Fitting a minibinder to a Chitinophaga lipoprotein

The surface our binder covers is a patch of loops on a DUF5000 domain-containing lipoprotein from Chitinophaga, where aromatic rings lie among polar and charged side chains. The binder has 63 residues, forming two helices joined by a loop. All structures and binding outcomes here are computed predictions, not laboratory measurements.

The target: MFVRDQYGNYSDTLAGNWVPIYERRLDISKFREVILPGDVPFGWFVYPIPNLWNGTMWHSADKFDGMPMWFTFDMGVVAQLSRISMWQRPNEWLYMQNNVRKFEVWGMATTPPADGSWTGWEKLVEHTLVKPSGLPVGQLSQEDRDKGAEGEHMDVPVSMPKVRYIRIKILRTWTDGGYAANIQEMRFFGNDR

The starting binder: MSEERKELIKKIKEAIIIVRKAKEAHEDFYEKLGLEPDDSFFKTQDKLESILNSLYDLRAKLK

Predicted complex (target, then binder):
């Protein structure tokens, strides 16, 4: 794979004689929220799940028993995912408070169980954010700010199944024993042909 | 764990509950009265959230 733009397009020139890898940013107009039993509600009545892809922030409601928490949405297509990107709430909130520190992305190709169970879900990636500077929470270097703006970018193993439904499972925030979480944006890349 | 540490943790848990309820009441005030969320709303929510995060972090360090 060579060059990708923000829409997931690849260059016409692929290295070698092996199977080409097709990747594009999935069409967000097809994304829909899904509300299942056990999913964490959104918070501040203005931070719903579609905010993950509409350029604003998603924020959970308070979950008194803390982590883990999860929520679900529908990409609207079955795709072989190749990359997932995530951004924190920016600026003075980087690497602190309710920003996600550790999370998993799960997927399945068919309609999830209506009871909200995990039956049929497959873990695609697990990611832990690392603050580049190592400075205490509340202090930011320029390196930290640059990484926050760049975002987190995760490869999805080629062995993973095609999926349509996504579940984000949040394991840690930057507040130990945390009660809520926020995510500024997520993007999904793959082959939906 | 000392009895003094246990009592401190208990009081921090009580404070968490009170701040959480205040945060919810502030949200309810706007939502149920149909008030448009404005800069004052978000600044107050951010302040309450900061206090709550500090209490959670302190509790975690004491356990």
């Amino acid at each position: 794979m060579f060059v990708r733009d923000q829409y997931g397009n690849y260059s016409d020139t692929l290295a070698g004689n092996w199977v080409p890898i097709y990747e594009r940013r999935l069409d967000i107009s097809k994304f829909r929220e899904v509300i299942l039993p056990g999913d964490v509600p959104f918070g501040w009545f203005v931070y719903p799940i579609p905010n993950l892809w509409n350029g604003t922030m998603w924020h959970s409601a308070d979950k008194f028993d803390g982590m883990p928490m999860w929520f679900t949405f529908d990409m609207g297509v079955v795709a072989q995912l190749s990359r997932i990107s995530m951004w924190q709430r920016p600026n003075e909130w980087l690497y602190m408070q309710n920003n996600v520190r550790k999370f998993e992305v799960w997927g399945m190709a068919t309609t999830p169980p209506a009871d909200g169970s995990w039956t049929g879900w497959e873990k695609l990636v697990e990611h832990t954010l690392v603050k580049p500077s190592g400075l205490p929470v509340g202090q930011l270097s320029q390196e930290d700010r640059d990484k926050g703006a760049e975002g987190e970018h995760m490869d999805v193993p080629v062995s993973m199944p095609k999926v349509r439904y996504i579940r984000i499972k949040i394991l840690r925030t930057w507040t130990d024993g945390g009660y809520a979480a926020n995510i500024q944006e997520m993007r999904f890349f793959g082959n939906d042909r | 764990m000392s009895e003094e540490r246990k009592e401190l943790i208990k009081k921090i848990k009580e404070a968490i509950i009170i701040v959480r309820k205040a945060k919810e009441a502030h949200e309810d005030f706007y939502e149920k009265l149909g008030l448009e969320p404005d800069d004052s709303f978000f600044k107050t929510q951010d302040k309450l959230e900061s206090i709550l995060n500090s209490l959670y972090d302190l509790r975690a360090k004491l356990k």

Each step makes one or more replacements in the working design, the best binder so far.

We begin with R20K/E49R. Binder Arg20, on the first helix, rests against target Phe64, while binder Glu49, on the second, hydrogen-bonds to target His59 and Asn98. Would this variant hurt the binder's grip?

Prediction: Yes, it would weaken binding greatly. No reliable bound arrangement emerges, and we keep the starting design. Reversing the charge at position 49 may disrupt its hydrogen bonds, but we cannot separate the two replacements.

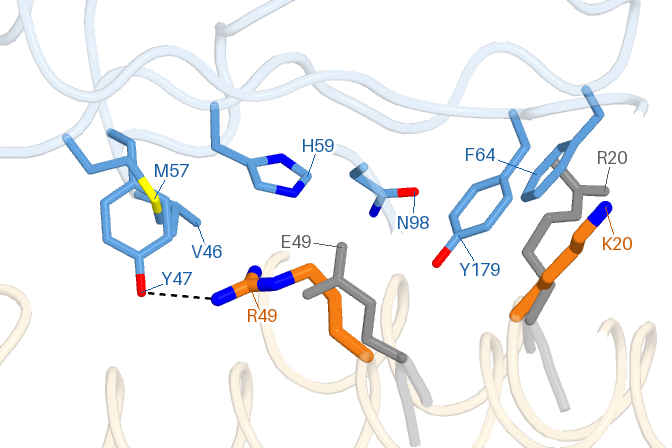
R20K/E49R near target His59, Phe64 and Asn98, with old side chains in gray, new ones in orange and target residues in blue. These views use one predicted model apiece and draw its polar contacts as dashes; the description keeps to bonds found in a majority of the models.

Binder Lys23 forms a salt bridge with target Asp62, and binder Ala60 just grazes target Asp176. Would K23S/A60V bind any differently from the working design?

Prediction: Yes, more weakly. The binder's placement becomes uncertain. Serine is short and uncharged, so losing the salt bridge is a plausible cause, though the valine may contribute.

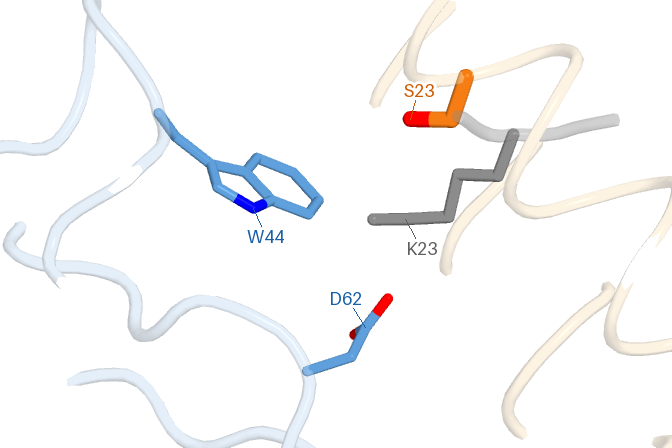
K23S beside target Trp44 and Asp62.

Binder Leu52, on the second helix, lies against target Tyr179. True or false: would L52M outperform the working design?

Prediction: True, it would bind better, and we carry L52M forward. Methionine still meets Tyr179, and its flexible, unbranched chain may fit the ring more comfortably. Elsewhere, binder Phe41 gains contact with target Trp44, while binder Glu31 leaves target Phe45.

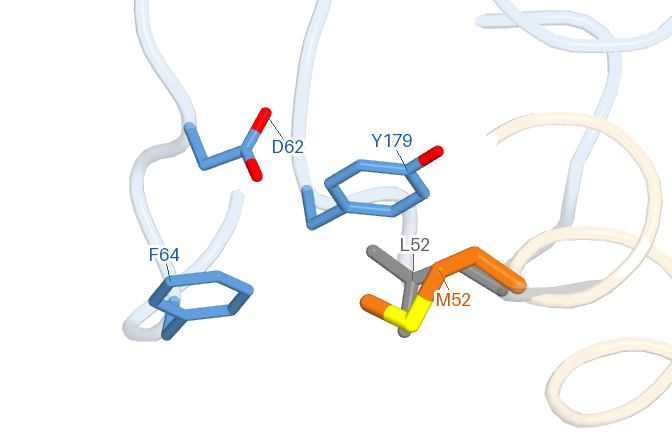
L52M with target Asp62, Phe64 and Tyr179.

Consider the salt bridges from binder Lys23 to target Asp62 and from binder Asp46, on the second helix, to target Arg89. Would K23H/D46E help or hurt the interaction?

Prediction: Hurt, and badly. No convincing complex forms. Histidine is mostly neutral, and glutamate holds its charge farther out than aspartate, so either bridge could suffer.

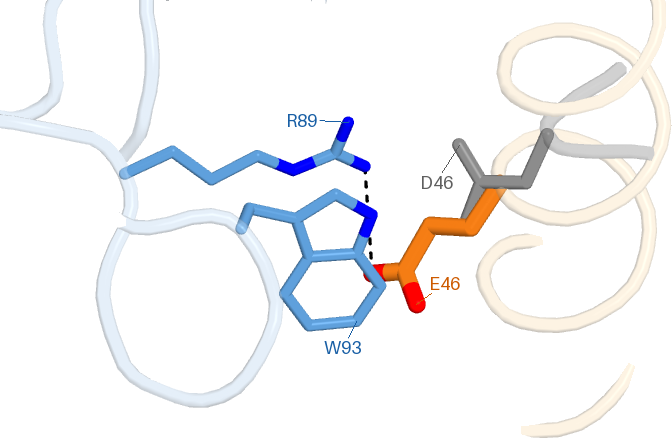
D46E beside target Arg89 and Trp93.

Pro37, in the binder's loop, sits against target Phe45 and Val46, while binder Ala60 brushes target Asp176. What verdict describes the effect of P37Y/A60K on binding?

Prediction: Decline, and a large one. Tyr37 keeps Val46 but loses Phe45, and Lys60 hardly reaches Asp176. The loop may need proline's rigidity, although the lysine could share the blame.

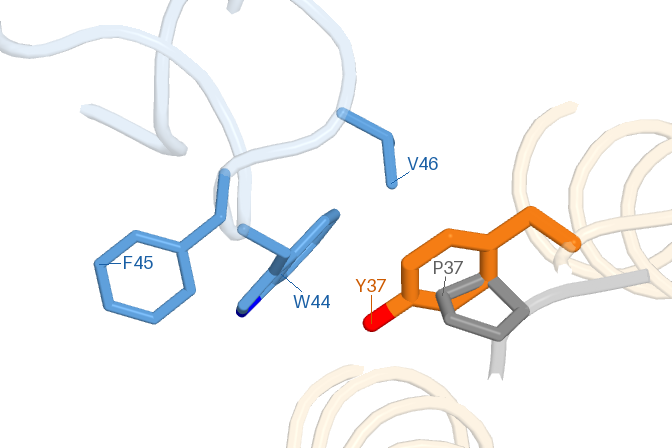
P37Y with target Trp44, Phe45 and Val46.

Now take P37E alone, replacing the same proline against target Phe45 and Val46. Would it loosen the binder's hold?

Prediction: Yes, it would weaken binding. Glu37 keeps Phe45 but loses Val46. Binder Phe41 also parts from target Trp44, though binder Glu27 gains a hydrogen bond there. Both substitutes for proline surrender some of its packing, suggesting that its compact ring suits this hydrophobic spot.

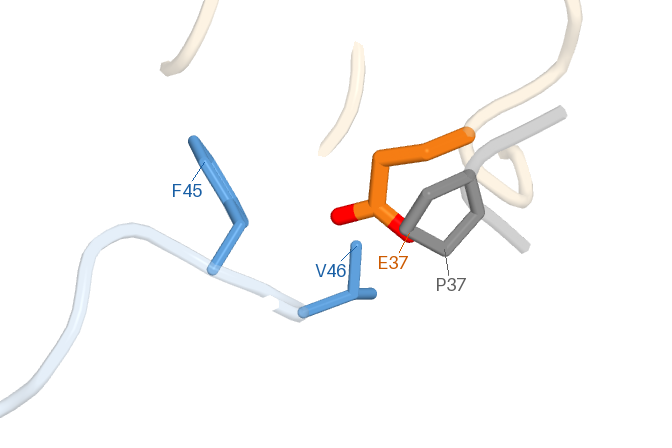
P37E beside target Phe45 and Val46.

Binder Glu31, on the first helix, now touches target Trp44, while binder Gln45, on the second, has no lasting partner. Would E31D/Q45F change how strongly the binder holds on?

Prediction: Yes, it would bind more strongly, and both replacements join the working design. Asp31 meets target Phe45, and the binder's new Phe45 nestles against target Trp44, Tyr47 and His59. Binder Glu27 also gains a hydrogen bond to the backbone of target Phe45. Filling an aromatic recess is an appealing explanation, but neither replacement is tested alone.

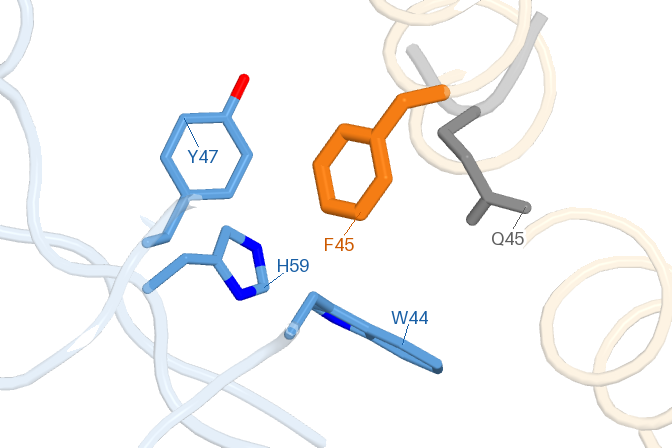
Q45F among target Trp44, Tyr47 and His59.

Binder Glu49 now hydrogen-bonds to target His59, Asn98 and Tyr179. One helical turn along, binder Asn53 bonds to target Asn98, Thr175 and Tyr179. Is it true or false that E49H/N53D would beat the working design?

Prediction: False, it would fall far short. The binder finds no dependable position. Aspartate cannot donate hydrogen bonds as asparagine does, and histidine alters both shape and charge, so this polar network probably unravels.

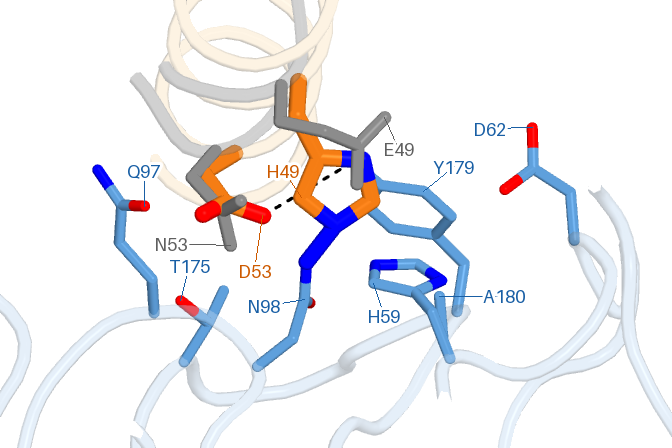
E49H/N53D with target His59, Asn98, Thr175 and Tyr179.

Glu27, on the binder's first helix, lies against target Trp44 and Phe45 and bonds to the latter's backbone. Would E27Q help or hurt?

Prediction: Neither, really, so the working design stands. Gln27 retains only Trp44, and binder Glu49 loses its bond to target His59. Apparently neither these lost contacts nor the charge at position 27 is decisive.

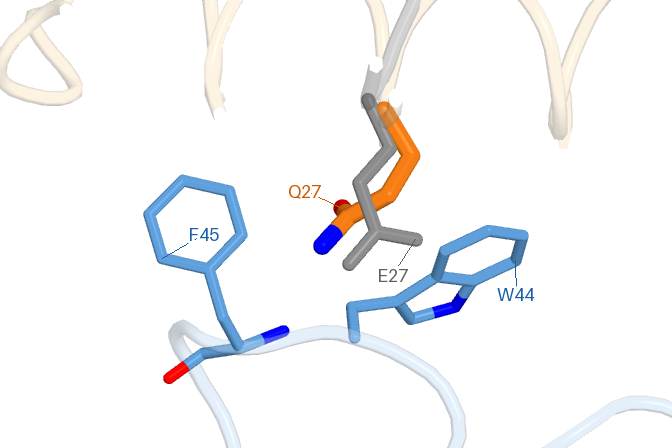
E27Q beside target Trp44 and Phe45.

Return to binder Arg20, against target Phe64, and binder Glu49, bonded to target His59, Asn98 and Tyr179. What would R20Y/E49P mean for binding?

Prediction: Decline, a steep one. There is no trustworthy complex to inspect. Proline cannot reproduce glutamate's hydrogen bonds and tends to distort a helix, which makes it a likely culprit, though the tyrosine's share is unknown.

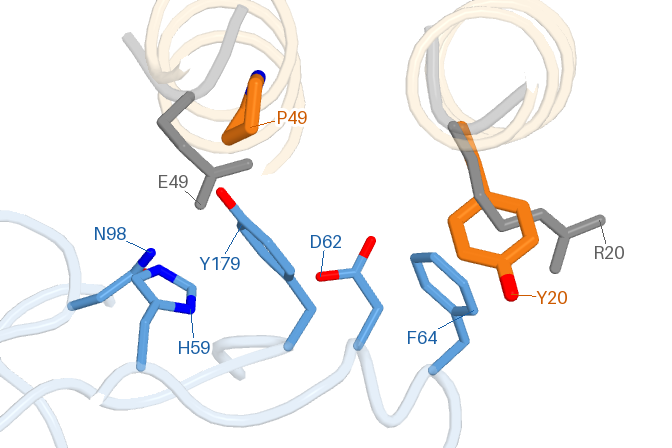
R20Y/E49P laid onto the earlier design's pose, near target His59, Phe64, Asn98 and Tyr179.

E27D shortens the binder side chain that touches target Trp44 and Phe45 and bonds to the backbone there. Would it hurt the grip?

Prediction: No, binding should hold steady, and we keep Glu27. Aspartate makes the same contacts, backbone bond included, so this position seems to tolerate a shorter reach.

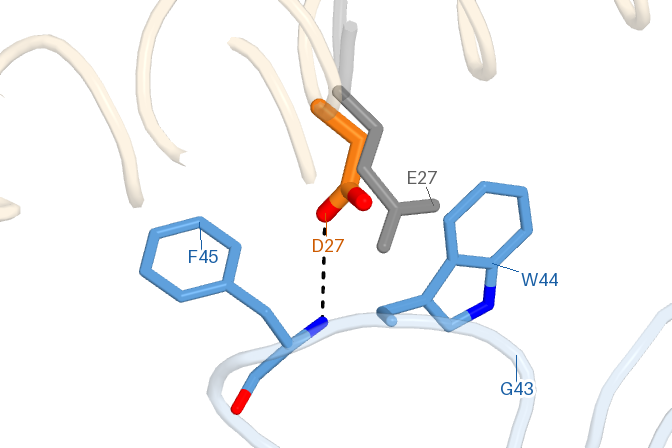
E27D with target Gly43, Trp44 and Phe45.

E49S changes only the binder glutamate that bonds to target His59, Asn98 and Tyr179. Would this variant bind any differently?

Prediction: Yes, more weakly. Serine merely skims Tyr179 and makes none of those bonds. A new bond from binder Ser50 to target Gln97 does not make up the difference. Here position 49 is isolated, and glutamate's reach and hydrogen bonding appear to matter.

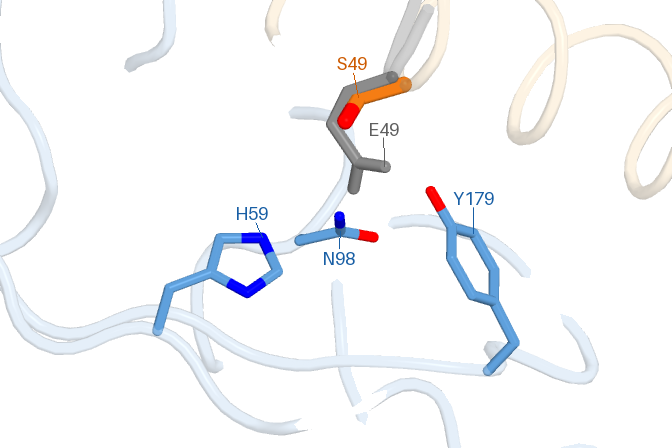
E49S with target His59, Asn98 and Tyr179.

E49M/N53L puts hydrophobic side chains where the binder's Glu49 and Asn53 bond to target Asn98, Tyr179 and nearby residues. True or false: would it outperform the working design?

Prediction: False, it would do far worse. The binder cannot be placed with confidence. These side chains are roughly the size of the old ones, so filling the space probably cannot substitute for polar partnerships.

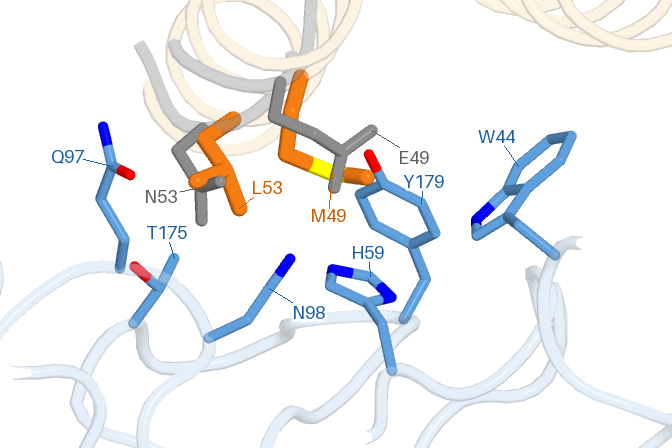
E49M/N53L near target His59, Gln97, Asn98, Thr175 and Tyr179.

On the binder's first helix, Glu24 grazes target Trp44 and Tyr30 leans on target Phe45. Would E24I/Y30W help or hurt the interaction?

Prediction: Neither, and we leave both behind. Ile24 finds no consistent partner, while Trp30 meets the same ring as tyrosine did. The extra hydrophobic surface seems to go unused.

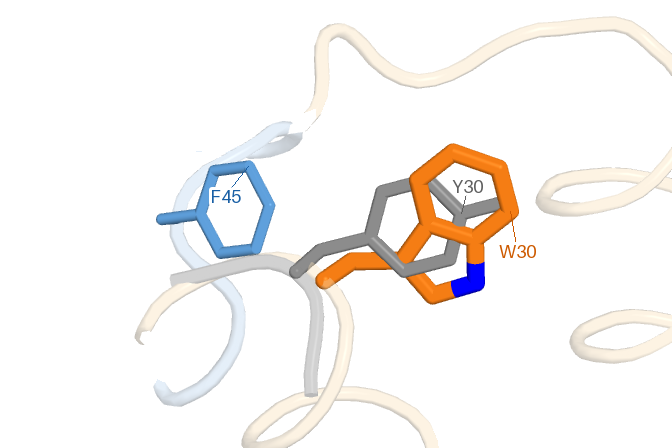
Y30W beside target Phe45.

Phe41, early in the binder's second helix, covers target Phe45 and Val46. What effect would F41Y have on binding?

Prediction: None, to speak of, and Phe41 stays. Tyrosine keeps both partners, suggesting that the ring does the work and the hydroxyl adds little.

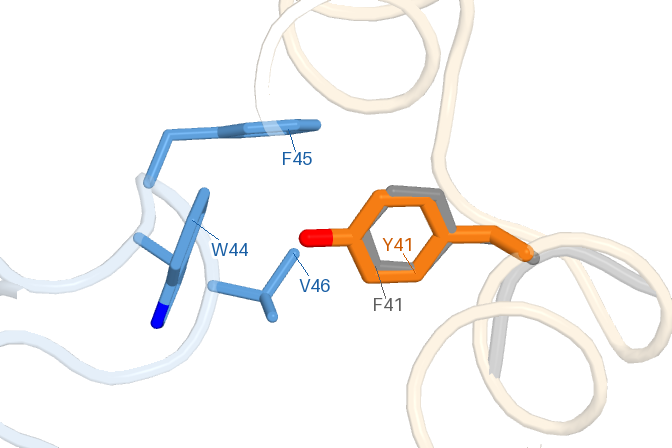
F41Y with target Trp44, Phe45 and Val46.

R20N trades the binder's long arginine, resting on target Phe64, for a short, neutral amide. Would that hurt its hold on the target?

Prediction: No, binding should stay about level, so Arg20 remains. Asn20 keeps Phe64 and hydrogen-bonds to target Asp62. Binder Ile16 reaches Phe64 as binder Met52 leaves it, and binder Glu49 loses its bond to target His59. The gains and losses may cancel.

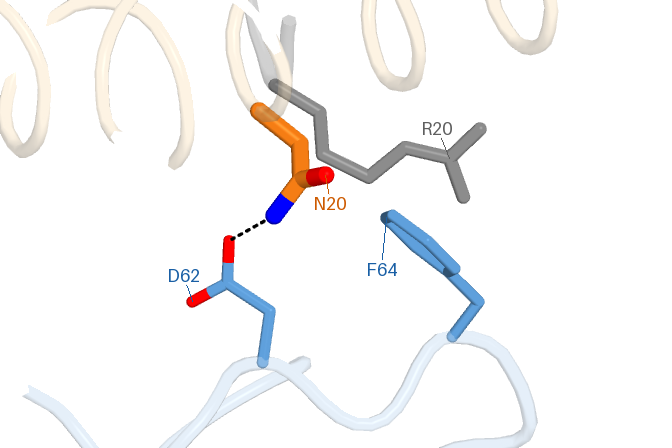
R20N beside target Asp62 and Phe64.

Binder Phe41 touches target Phe45 and Val46, while the binder's own Phe45 sits among target Trp44, Tyr47 and His59. Would F41L/F45W leave binding any different?

Prediction: Yes, weaker. Trp45 keeps the same neighbors, but Leu41 shifts to target Trp44, and binder Glu27 loses its hold on target Phe45. A missing ring at position 41, crowding at 45, or both could be responsible.

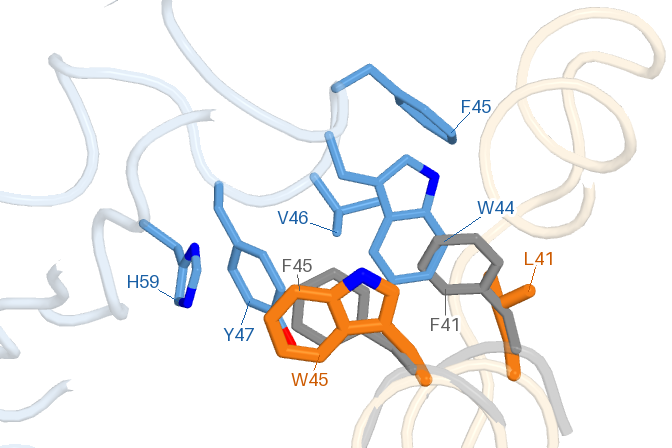
F41L/F45W among target Trp44, Phe45, Val46, Tyr47 and His59.

R20H/E27Q alters the binder's arginine against target Phe64 and its glutamate against target Trp44 and Phe45. True or false: would this pair outperform the working design?

Prediction: True, it would bind better, and we adopt both. His20 touches target Phe64 and Asp62 and hydrogen-bonds to the latter, while Gln27 preserves glutamate's contacts. Binder Ile16 and Glu24 gain packing, and binder Glu49 adds a backbone hydrogen bond with target Tyr179. Since E27Q alone ties, the gain probably comes from histidine or from the combination. Asn20 makes similar contacts without a gain, so contacts only partly explain this.

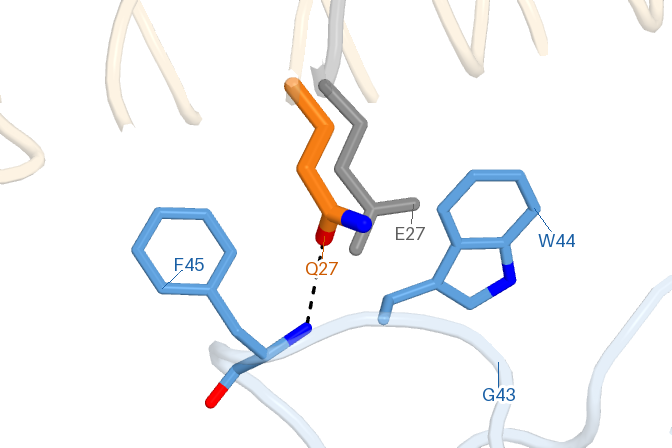
E27Q with target Gly43, Trp44 and Phe45.

The best design overall carries R20H/E27Q/E31D/Q45F/L52M. It is predicted to bind far better than the start, with a confidently modelled interface.

Its sequence: MSEERKELIKKIKEAIIIVHKAKEAHQDFYDKLGLEPDDSFFKTFDKLESIMNSLYDLRAKLK

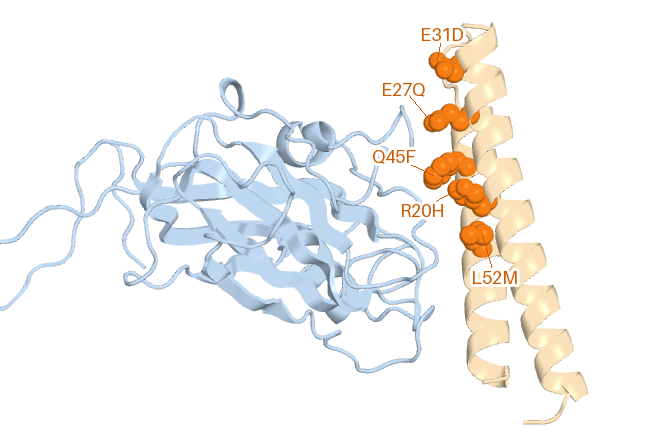
The whole final complex, with the target in pale blue, the binder in pale orange and side chains that differ from the start as orange spheres.

What, then, does this target want? The predictions favor a polar center on the binder's second helix, with Glu49 and Asn53 hydrogen-bonding around target Asn98 and Tyr179. Every variant that replaces Glu49 is predicted to bind worse, while the case for Asn53 rests on paired replacements. The same caution applies to keeping the salt bridges from binder Lys23 and Asp46 to target Asp62 and Arg89.

Around that center, the predictions favor fitted hydrophobic packing: flexible Met52 on target Tyr179, compact Pro37 and an aromatic ring at binder position 41 on target Phe45 and Val46, and a phenylalanine at binder position 45, introduced together with Asp31, among target Trp44, Tyr47 and His59. Binder Phe42 and Tyr56 add packing but are never varied. On the first helix, the favored pair is His20, beside target Asp62 and Phe64, with Gln27, although position 27 accepts acids too.

The predictions argue against shortening Glu49, making the polar center hydrophobic, replacing the loop proline, or combining leucine at binder position 41 with tryptophan at 45. Larger aromatic side chains at binder positions 30 and 41 bring no expected benefit.